# Redesigning a nanobody against CheD

The target is the probable chemoreceptor glutamine deamidase CheD from Eubacteriales.

Target sequence: MAQKIVEIADLKTGGKNDELVTYALGSCVGICMYDEGLHIGGLLHAMLPDAYAGSMEHMDGRRDMCPERYVNTGIERLYKTLCVRGADSGNLKVKIIGGANMFSFDFSDKNMDIGTQNVIQSKRILSEMGIPVVAQMTGGTVGRTIKFYPGDARVEISATDGTKHII

Starting nanobody: QVQLQESGGGLVQPGGSLRLSCAASGFTFRENIMYWVRQAPEKGLEWVSTIDLRGRDIYYKDSVKGRFTVSRDNAKNTLYLQMNSLKPEDAAQYYCATEVYDRDVRPYRGQGTQVTVSS

Backbone model:
């Protein structure tokens, strides 16, 4: 079994005998996308909800050319990478982890809670792509580390409060 | 050791302007998303703005959009908040905040700087 570490603003893919790990999911989200029949999958660690949001002018808001930093462009990249490896869009499924509010900010405008927006945007783009979200552990106030196993699609979750889960 | 130090608060009349600064140390500032948050008396912490690593992807609370501008100088490890057209509802203690990433993720904020808006 080969372990692959997915850094912040990065993605990696793996097969039946691989373990994909990412640390430090606070407001960031971990997107675990996989094809059950082919036993292949990938893990994206995205930081921000939308590559095109922020400043009103796109020229001034040029990206640092890192699609994986953003949910919308990162999910598109992960999807395309898996399809190049033979995945069929009709077979893909996703599990989402992260999107915490580590500061417990009073977001009277929930649209600007970055953790919540990362989750909302993830679900929105996946719905537009026709890819079901079959499990999630999102929100709250805890940081999370995950291990994703494309071979059986399980996600092991360790939270900063000492709790552990499998989904 | 992570340190965040806010400055630049003060008393201003409605419609006035202030510029806040946040000096950062103890972590790799240029690799961190930064936040401005505020707290009025007897209220919780309210998110104001978020700025990405390079100062290009910026988010604002709707009520401050068009009046506040966040920026950063990664060479000086400093975050800024330019506040224009200040209103009485903007009066608060203002803090900068970040999540510091290592094998764990931890939230940090400074001690804050007071903004008072009165006629």
């Amino acid at each position: 079994m080969a372990q692959k570490i997915v850094e912040i603003a990065d993605l990696k893919t793996g097969g039946k005998n691989d373990e994909l790990v990412t640390y430090a999911l606070g407001s960031c989200v971990g997107i675990c996308m996989y094809d059950e029949g082919l036993h292949i999958g990938g893990l994206l660690h995205a930081m921000l909800p939308d590559a095109y949001a922020g400043s009103m002018e796109h020229m001034d808001g040029r990206r640092d050319m890192c699609p994986e930093r953003y949910v919308n462009t990162g999910i598109e990249r992960l999807y395309k990478t898996l399809c190049v490896r033979g995945a069929d869009s009709g077979n893909l499924k996703v599990k989402i982890i992260g999107g915490a509010n580590m500061f417990s900010f009073d977001f009277s405008d929930k649209n600007m809670d970055i953790g919540t927006q990362n989750v909302i945007q993830s679900k929105r783009i996946l719905s537009e792509m026709g890819i079901p979200v079959v499990a999630q552990m999102t929100g709250g106030t805890v940081g999370r580390t995950i291990k994703f196993y494309p071979g059986d699609a399980r996600v092991e979750i360790s939270a900063t409060d000492g709790t552990k889960h499998i989904i | 050791q992570v340190q965040l130090q806010e400055s630049g608060g003060g008393l201003v009349q409605p419609g006035g302007s202030l510029r806040l600064s946040c000096a950062a140390s103890g972590f790799t500032f240029r690799e961190n998303i930064m936040y401005w948050v505020r707290q009025a008396p007897e209220k919780g912490l309210e998110w104001v703005s978020t700025i990405d690593l390079r100062g290009r992807d910026i988010y604002y609370k709707d009520s401050v959009k068009g009046r506040f501008t966040v920026s950063r100088d990664n060479a000086k490890n400093t975050l800024y908040l330019q506040m224009n057209s200040l209103k009485p509802e903007d009066a608060a203690q203002y803090y900068c905040a970040t999540e510091v990433y290592d094998r764990d993720v931890r939230p940090y904020r400074g001690q804050g700087t007071q903004v008072t808006v009165s006629s």

All structures and effects described here are computed predictions, and none has been checked by experiment.

## Candidate 1: E99L and R103K

In the binder's CDR3, Glu99 hydrogen-bonds to target Ser27 and rests against target Phe103, while Arg103 hydrogen-bonds to target Tyr23. Do E99L and R103K reduce predicted affinity?

Result: Yes, predicted affinity decreases, and the starting design remains the baseline. The candidate cannot be placed reliably on the target, so its contacts are unknown, although leucine's side chain could not replace glutamate's hydrogen bonds.

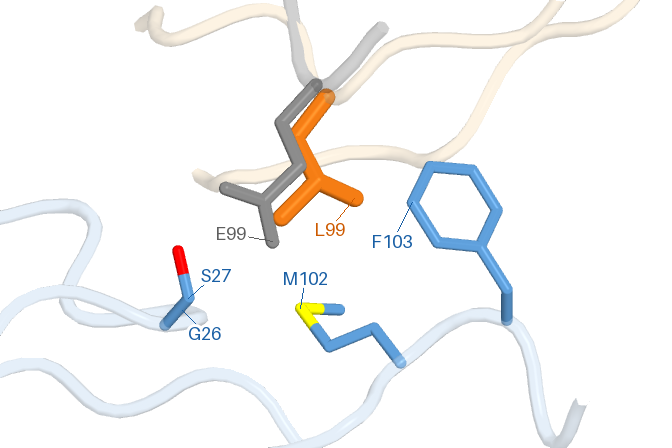
E99L, with the old side chain in gray, the new one in orange, and target Gly26, Ser27, Met102 and Phe103 in blue. The close-ups each come from a single predicted structure, whose polar contacts are dashed; the text goes by what most predictions agree on, which may be fewer bonds.

## Candidate 2: D57Y and R103Y

The binder's CDR2 residue Asp57 grazes target Leu48, Ala53, Gly54 and Tyr70, and its Arg103 bonds to target Tyr23. True or false: D57Y with R103Y weakens modelled binding.

Result: False; modelled binding hardly shifts, and neither change is kept. Tyr57 settles against target Ala53, but Tyr103 finds no lasting partner and binder Thr50 leaves target Ile114. Gains and losses may cancel.

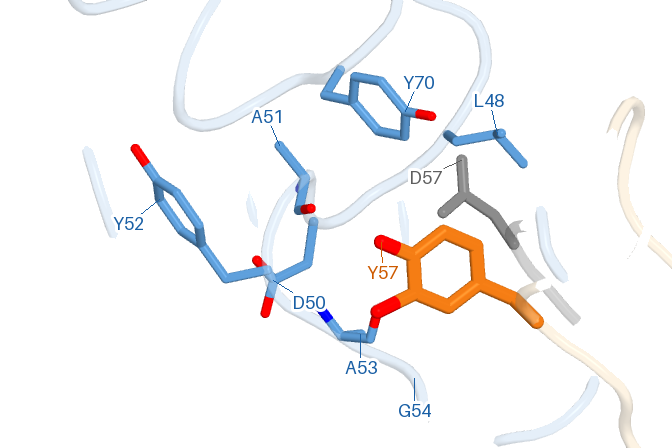
D57Y beside target Leu48, Ala53, Gly54 and Tyr70.

## Candidate 3: R54Y and R103V

Arg54, in CDR2, forms a salt bridge with target Asp64, and binder Arg103 lies against target Tyr23. Would you expect R54Y and R103V to loosen the binder's hold?

Result: No, the predicted hold is about the same, and the baseline stands. Tyr54 only brushes target Asp64, Val103 has no stable contact, and binder Leu45 parts from target Phe105. Neither arginine appears essential.

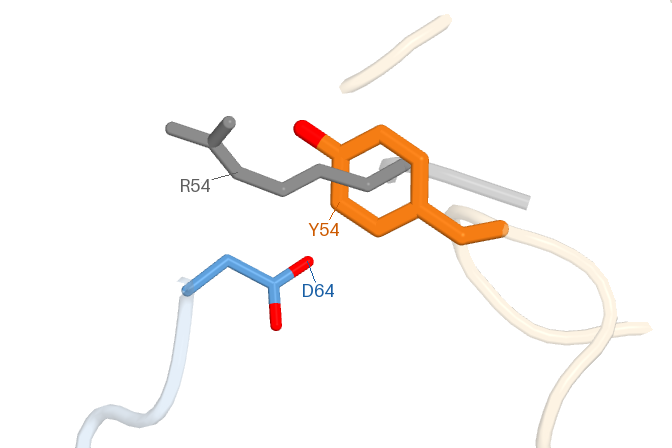
R54Y beside target Asp64.

## Candidate 4: R54K and D102G

Binder Arg54 pairs with target Asp64, while Asp102 in CDR3 just reaches target Ala24. Should R54K and D102G go into an affinity-maturation round?

Result: Yes; they are predicted to boost binding, and both enter the baseline. Lys54 gives up the salt bridge, Gly102 skims target Tyr23 and Ala24, and binder Asp104 now meets target Thr160. Glycine's flexibility may let CDR3 settle better, but neither change is tested alone.

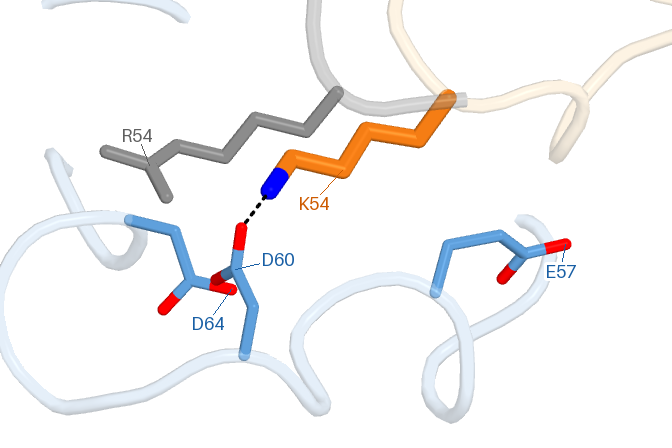
R54K near target Glu57, Asp60 and Asp64.

## Candidate 5: R56I and Y101W

In the new baseline, CDR2's Arg56 leans on target His58, and CDR3's Tyr101 on target Ile8 and Ala24. If I introduce R56I and Y101W, does computed binding go down?

Result: Yes, computed binding drops, and the pair is discarded. Ile56 makes only glancing contact with target Gly54 and Arg62. Trp101 keeps tyrosine's partners and adds target Met47, but binder Glu99 loses target Met102. The bigger ring may disturb its neighbours.

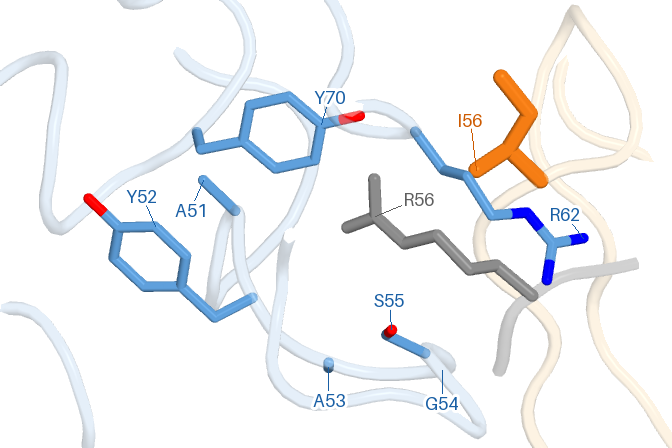
R56I near target Ala53, Gly54, Ser55 and Arg62.

## Candidate 6: T50I and R56V

Within CDR2, Thr50 touches target Ile114 and Arg56 touches target His58. What is the likely effect of T50I with R56V?

Result: No real change in binding is predicted, so the baseline stays. Ile50 still meets target Ile114, Val56 contacts target His58 and Arg62, and binder Glu99 slips off target Gly26. Extra hydrophobicity here seems to offer little.

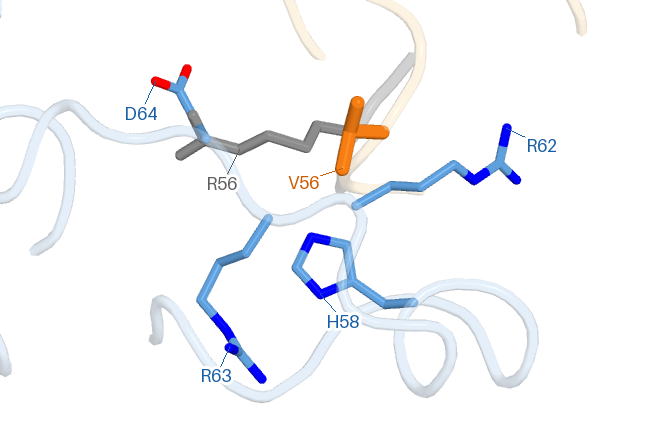
R56V near target His58, Arg62, Arg63 and Asp64, with the old binder laid onto the new pose.

## Candidate 7: Y101M and Y108A

In CDR3, Tyr101 sits against target Ile8 and Ala24, while Tyr108 grazes target Phe103. Do Y101M and Y108A reduce predicted affinity?

Result: Yes, affinity is predicted to decrease, and neither is retained. Met101 holds target Ile8 but loses Ala24, while Ala108 remains at the edge of target Phe103. A flexible chain may fill position 101 less well than a flat ring, though losing Tyr108 could also matter.

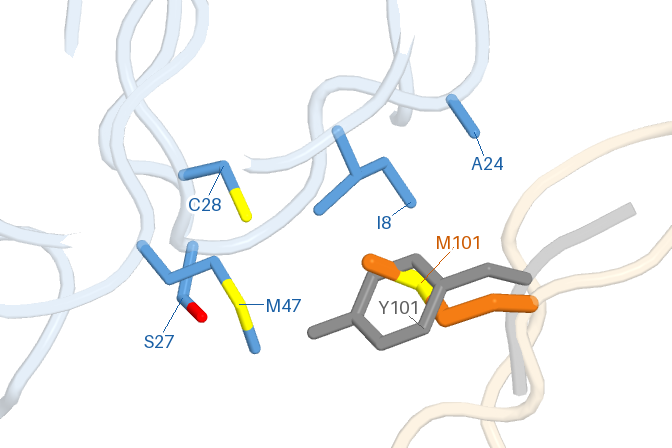
Y101M among target Ile8, Ala24, Cys28 and Met47.

## Candidate 8: E99S and R103I

Binder Glu99 hydrogen-bonds to the side chain and backbone of target Ser27, flanked by target Gly26, Met102 and Phe103. Binder Arg103 bonds to target Tyr23. True or false: E99S with R103I weakens modelled binding.

Result: True, modelled binding becomes much weaker, and the baseline is unchanged. Both new residues make only faint contacts. Serine is probably too short to reach target Ser27, the likelier problem because other replacements of Arg103 are tolerated.

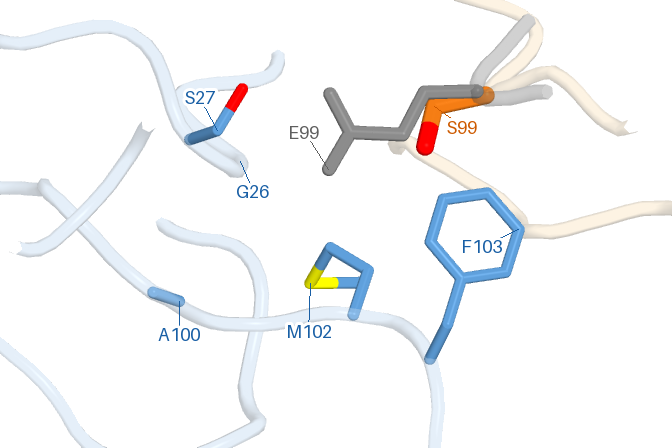
E99S beside target Gly26, Ser27, Met102 and Phe103.

## Candidate 9: A97V and E99L

CDR3's Ala97 touches target Phe103, and nearby Glu99 bonds to target Ser27. Would you expect A97V and E99L to loosen the hold?

Result: Yes, the predicted hold loosens, so both are dropped. Val97 keeps target Phe103, and Leu99 keeps target Met102 and Phe103. The bonds to target Ser27 vanish, as does a backbone hydrogen bond between binder Leu45 and target Asp106. Hydrophobic contact apparently cannot replace this polar pairing.

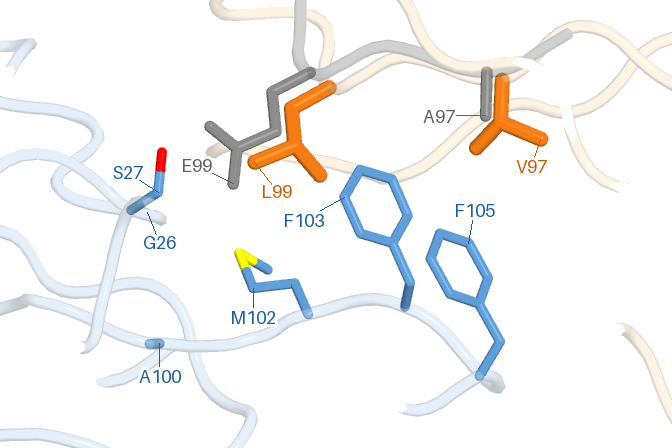
E99L and A97V with target Ser27, Met102, Phe103 and Phe105.

## Candidate 10: E31M and Y101M

Glu31 in CDR1 brushes target Met47, and binder Tyr101 rests on target Ile8 and Ala24. Should E31M and Y101M go forward in affinity maturation?

Result: No; they are predicted to undermine binding and are left out. Met31 has no settled partner, while Met101 reaches both target Ile8 and Ala24. Binder Asp52 now lies near target Asp64, so charge repulsion may contribute, along with the missing aromatic ring.

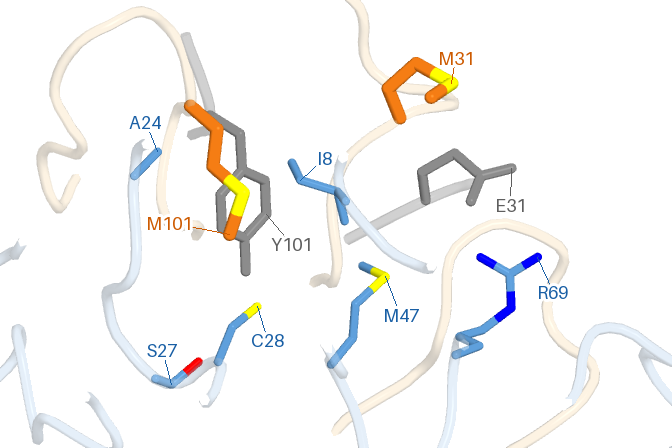
Y101M and E31M with target Ile8, Ala24, Met47 and Arg69.

## Candidate 11: R103I and P107D

In CDR3, Arg103 bonds to target Tyr23, and Pro107 nestles against target Met102 and Phe103. If I introduce R103I and P107D, does computed binding go down?

Result: Yes, computed binding drops sharply, and the baseline holds. Ile103 loses the hydrogen bond, Asp107 keeps proline's neighbours, and binder Glu99 loses target Gly26. Placing a charge against hydrophobic side chains is probably costly, as may be giving up proline's rigidity.

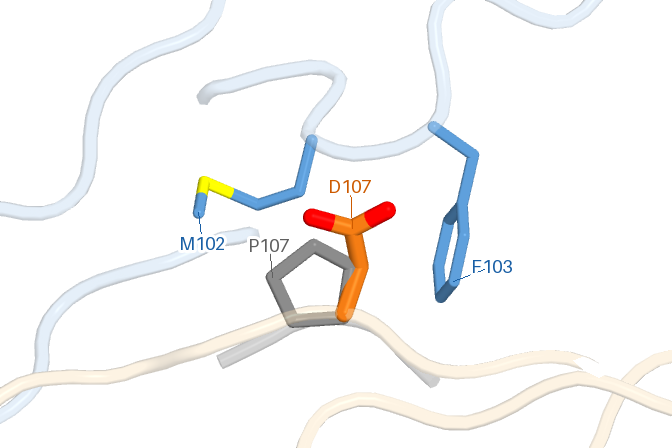
P107D beside target Met102 and Phe103.

## Candidate 12: K54F and D104T

Lys54 in CDR2 has no consistent target partner, while Asp104 in CDR3 touches target Thr160. What is the likely effect of K54F with D104T?

Result: A gain in binding is predicted, and both join the baseline. Phe54 lies against target Asp64 and Arg69, and Thr104 retains target Thr160. The ring may add useful contact surface. However, tyrosine at 54 brings no gain in candidate 3, and removing the charge at 104 could contribute.

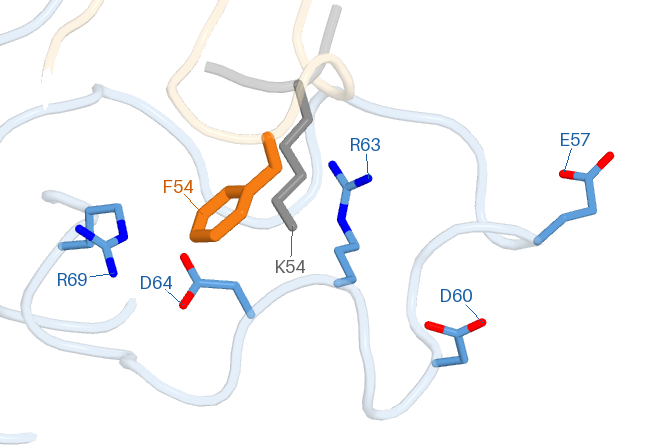
K54F near target Arg63, Asp64 and Arg69.

## Candidate 13: E99Q and R103D

Binder Glu99 still bonds to target Ser27, but binder Arg103 now only skims target Tyr23, Ala24 and Thr145. Do E99Q and R103D reduce predicted affinity?

Result: Yes, predicted affinity falls greatly, and neither is adopted. Gln99 bonds to the backbone of target Ser27 but loses its side chain and target Gly26. Asp103 stays peripheral, and binder Tyr101 gains target Cys28. The site seems to prefer a carboxylate to an amide, though the charge reversal at 103 may share responsibility.

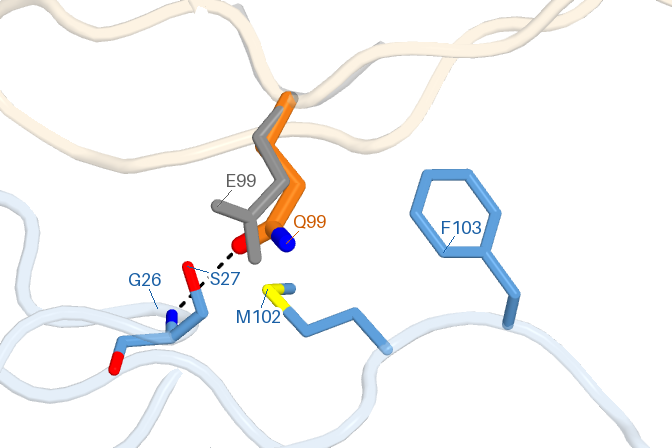
E99Q beside target Gly26, Ser27, Met102 and Phe103.

## Candidate 14: I33E and T104F

Ile33 in CDR1 fits against target Met47 and Leu48, and binder Thr104 against target Thr160. True or false: I33E with T104F weakens modelled binding.

Result: True, modelled binding is far weaker, and the pair is rejected. Glu33 trades the hydrophobic contacts for a hydrogen bond to target Ser27, while Phe104 leaves target Thr160 and merely grazes Ala24. The new bond probably cannot repay the lost packing and the cost of burying a charge.

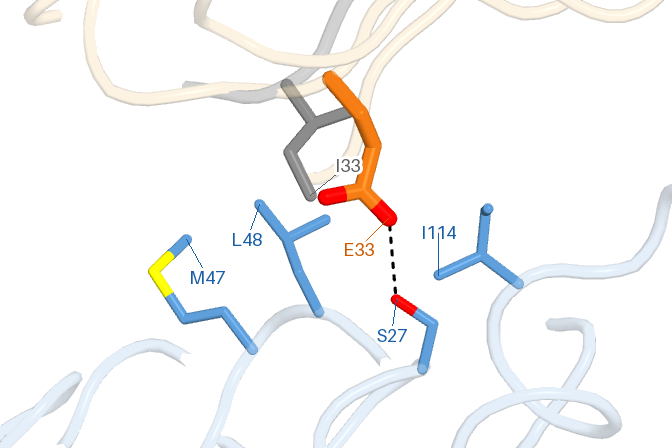
I33E among target Ser27, Met47, Leu48 and Ile114.

## Candidate 15: R56K and T98R

Binder Arg56 now lies against the like-charged target Arg63, and CDR3's Thr98 lightly touches target Phe103. Would you expect R56K and T98R to loosen the hold?

Result: Yes, the predicted hold loosens greatly, and the baseline remains. No dependable structure of the complex emerges, so contacts cannot explain the loss. A bulky arginine at the base of CDR3 might distort the loop.

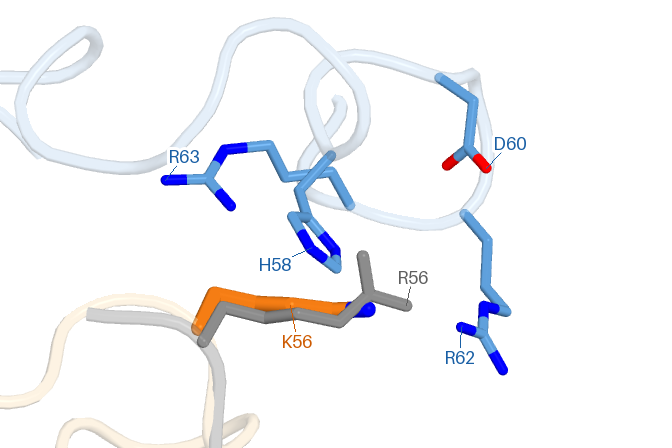
R56K near target His58, Asp60, Arg62 and Arg63, with the candidate laid onto the earlier design's pose.

## Candidate 16: G55S and D57L

In CDR2, Gly55 has no regular target contact, and Asp57 skirts target Asp50, Ala53, Gly54 and Tyr70. Should G55S and D57L go into an affinity-maturation round?

Result: Yes; they are predicted to boost binding greatly, and both are kept. Ser55 meets target His58, and Leu57 tucks against target Pro49 and Ala53. Binder Phe54 gains target Met59, while binder Arg56 touches target Gly54 and hydrogen-bonds to the backbone of target Ala53.

Replacing an acid near target Asp50 with a hydrophobic residue may help the loops close together, although the two changes cannot be separated. The gain comes despite binder Leu45 losing its bond to target Asp106 and binder Tyr101 losing target Ala24.

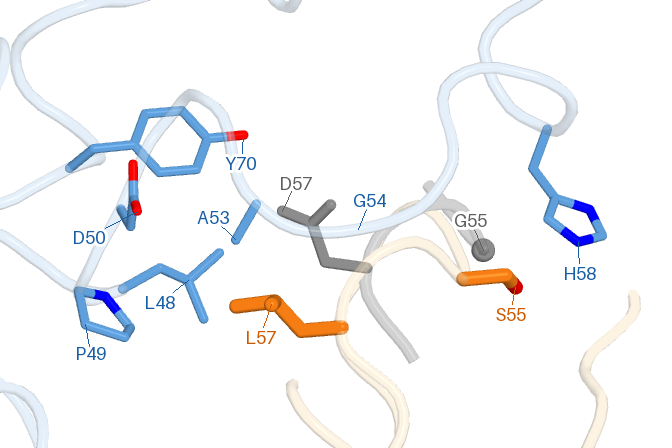
D57L and G55S with target Pro49, Asp50, Ala53 and His58.

## The final design

Candidate 16 is the best overall and is predicted to bind far better than the starting nanobody. It carries R54F, G55S, D57L, D102G and D104T.

Final sequence: QVQLQESGGGLVQPGGSLRLSCAASGFTFRENIMYWVRQAPEKGLEWVSTIDLFSRLIYYKDSVKGRFTVSRDNAKNTLYLQMNSLKPEDAAQYYCATEVYGRTVRPYRGQGTQVTVSS

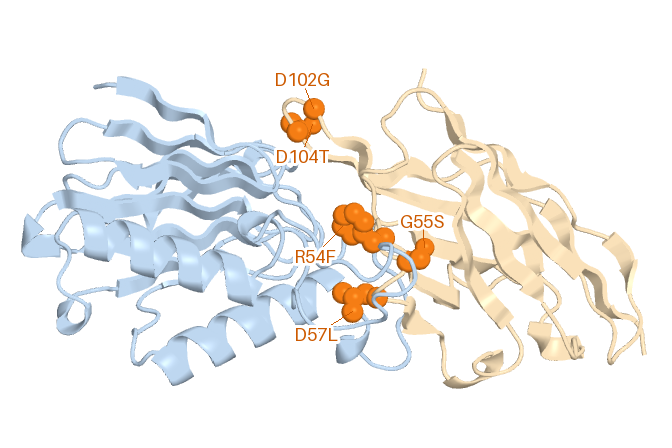
The whole final complex, with the target in pale blue, the binder in pale orange, and side chains that differ from the start as orange spheres.

## What does this target want from a binder?

In CDR3, the predictions favor Glu99, whose carboxylate engages the backbone and side chain of target Ser27. Around it they favor Tyr101 against target Ile8, Pro107 against target Met102 and Phe103, and compact Gly102 and Thr104.

In CDR2, they favor hydrophobic Phe54 and Leu57 with a small Ser55. In the final model, binder Arg56 between them hydrogen-bonds to the backbone of target Ala51, Ala53 and Ser55. Elsewhere, hydrophobic Ile33 in CDR1 meets target Leu48. Binder Tyr35, Val37 and Trp47 gather around target Phe105, though they are never varied.

The predictions argue against replacing binder Glu99 or Tyr101, and against acids at binder positions 33 and 107 or arginine at 98. The starting salt bridge at 54 and hydrogen bond at 103 appear dispensable. Because every candidate pairs two changes, these preferences are inferences, best supported where a pattern repeats, as at Glu99 and Tyr101.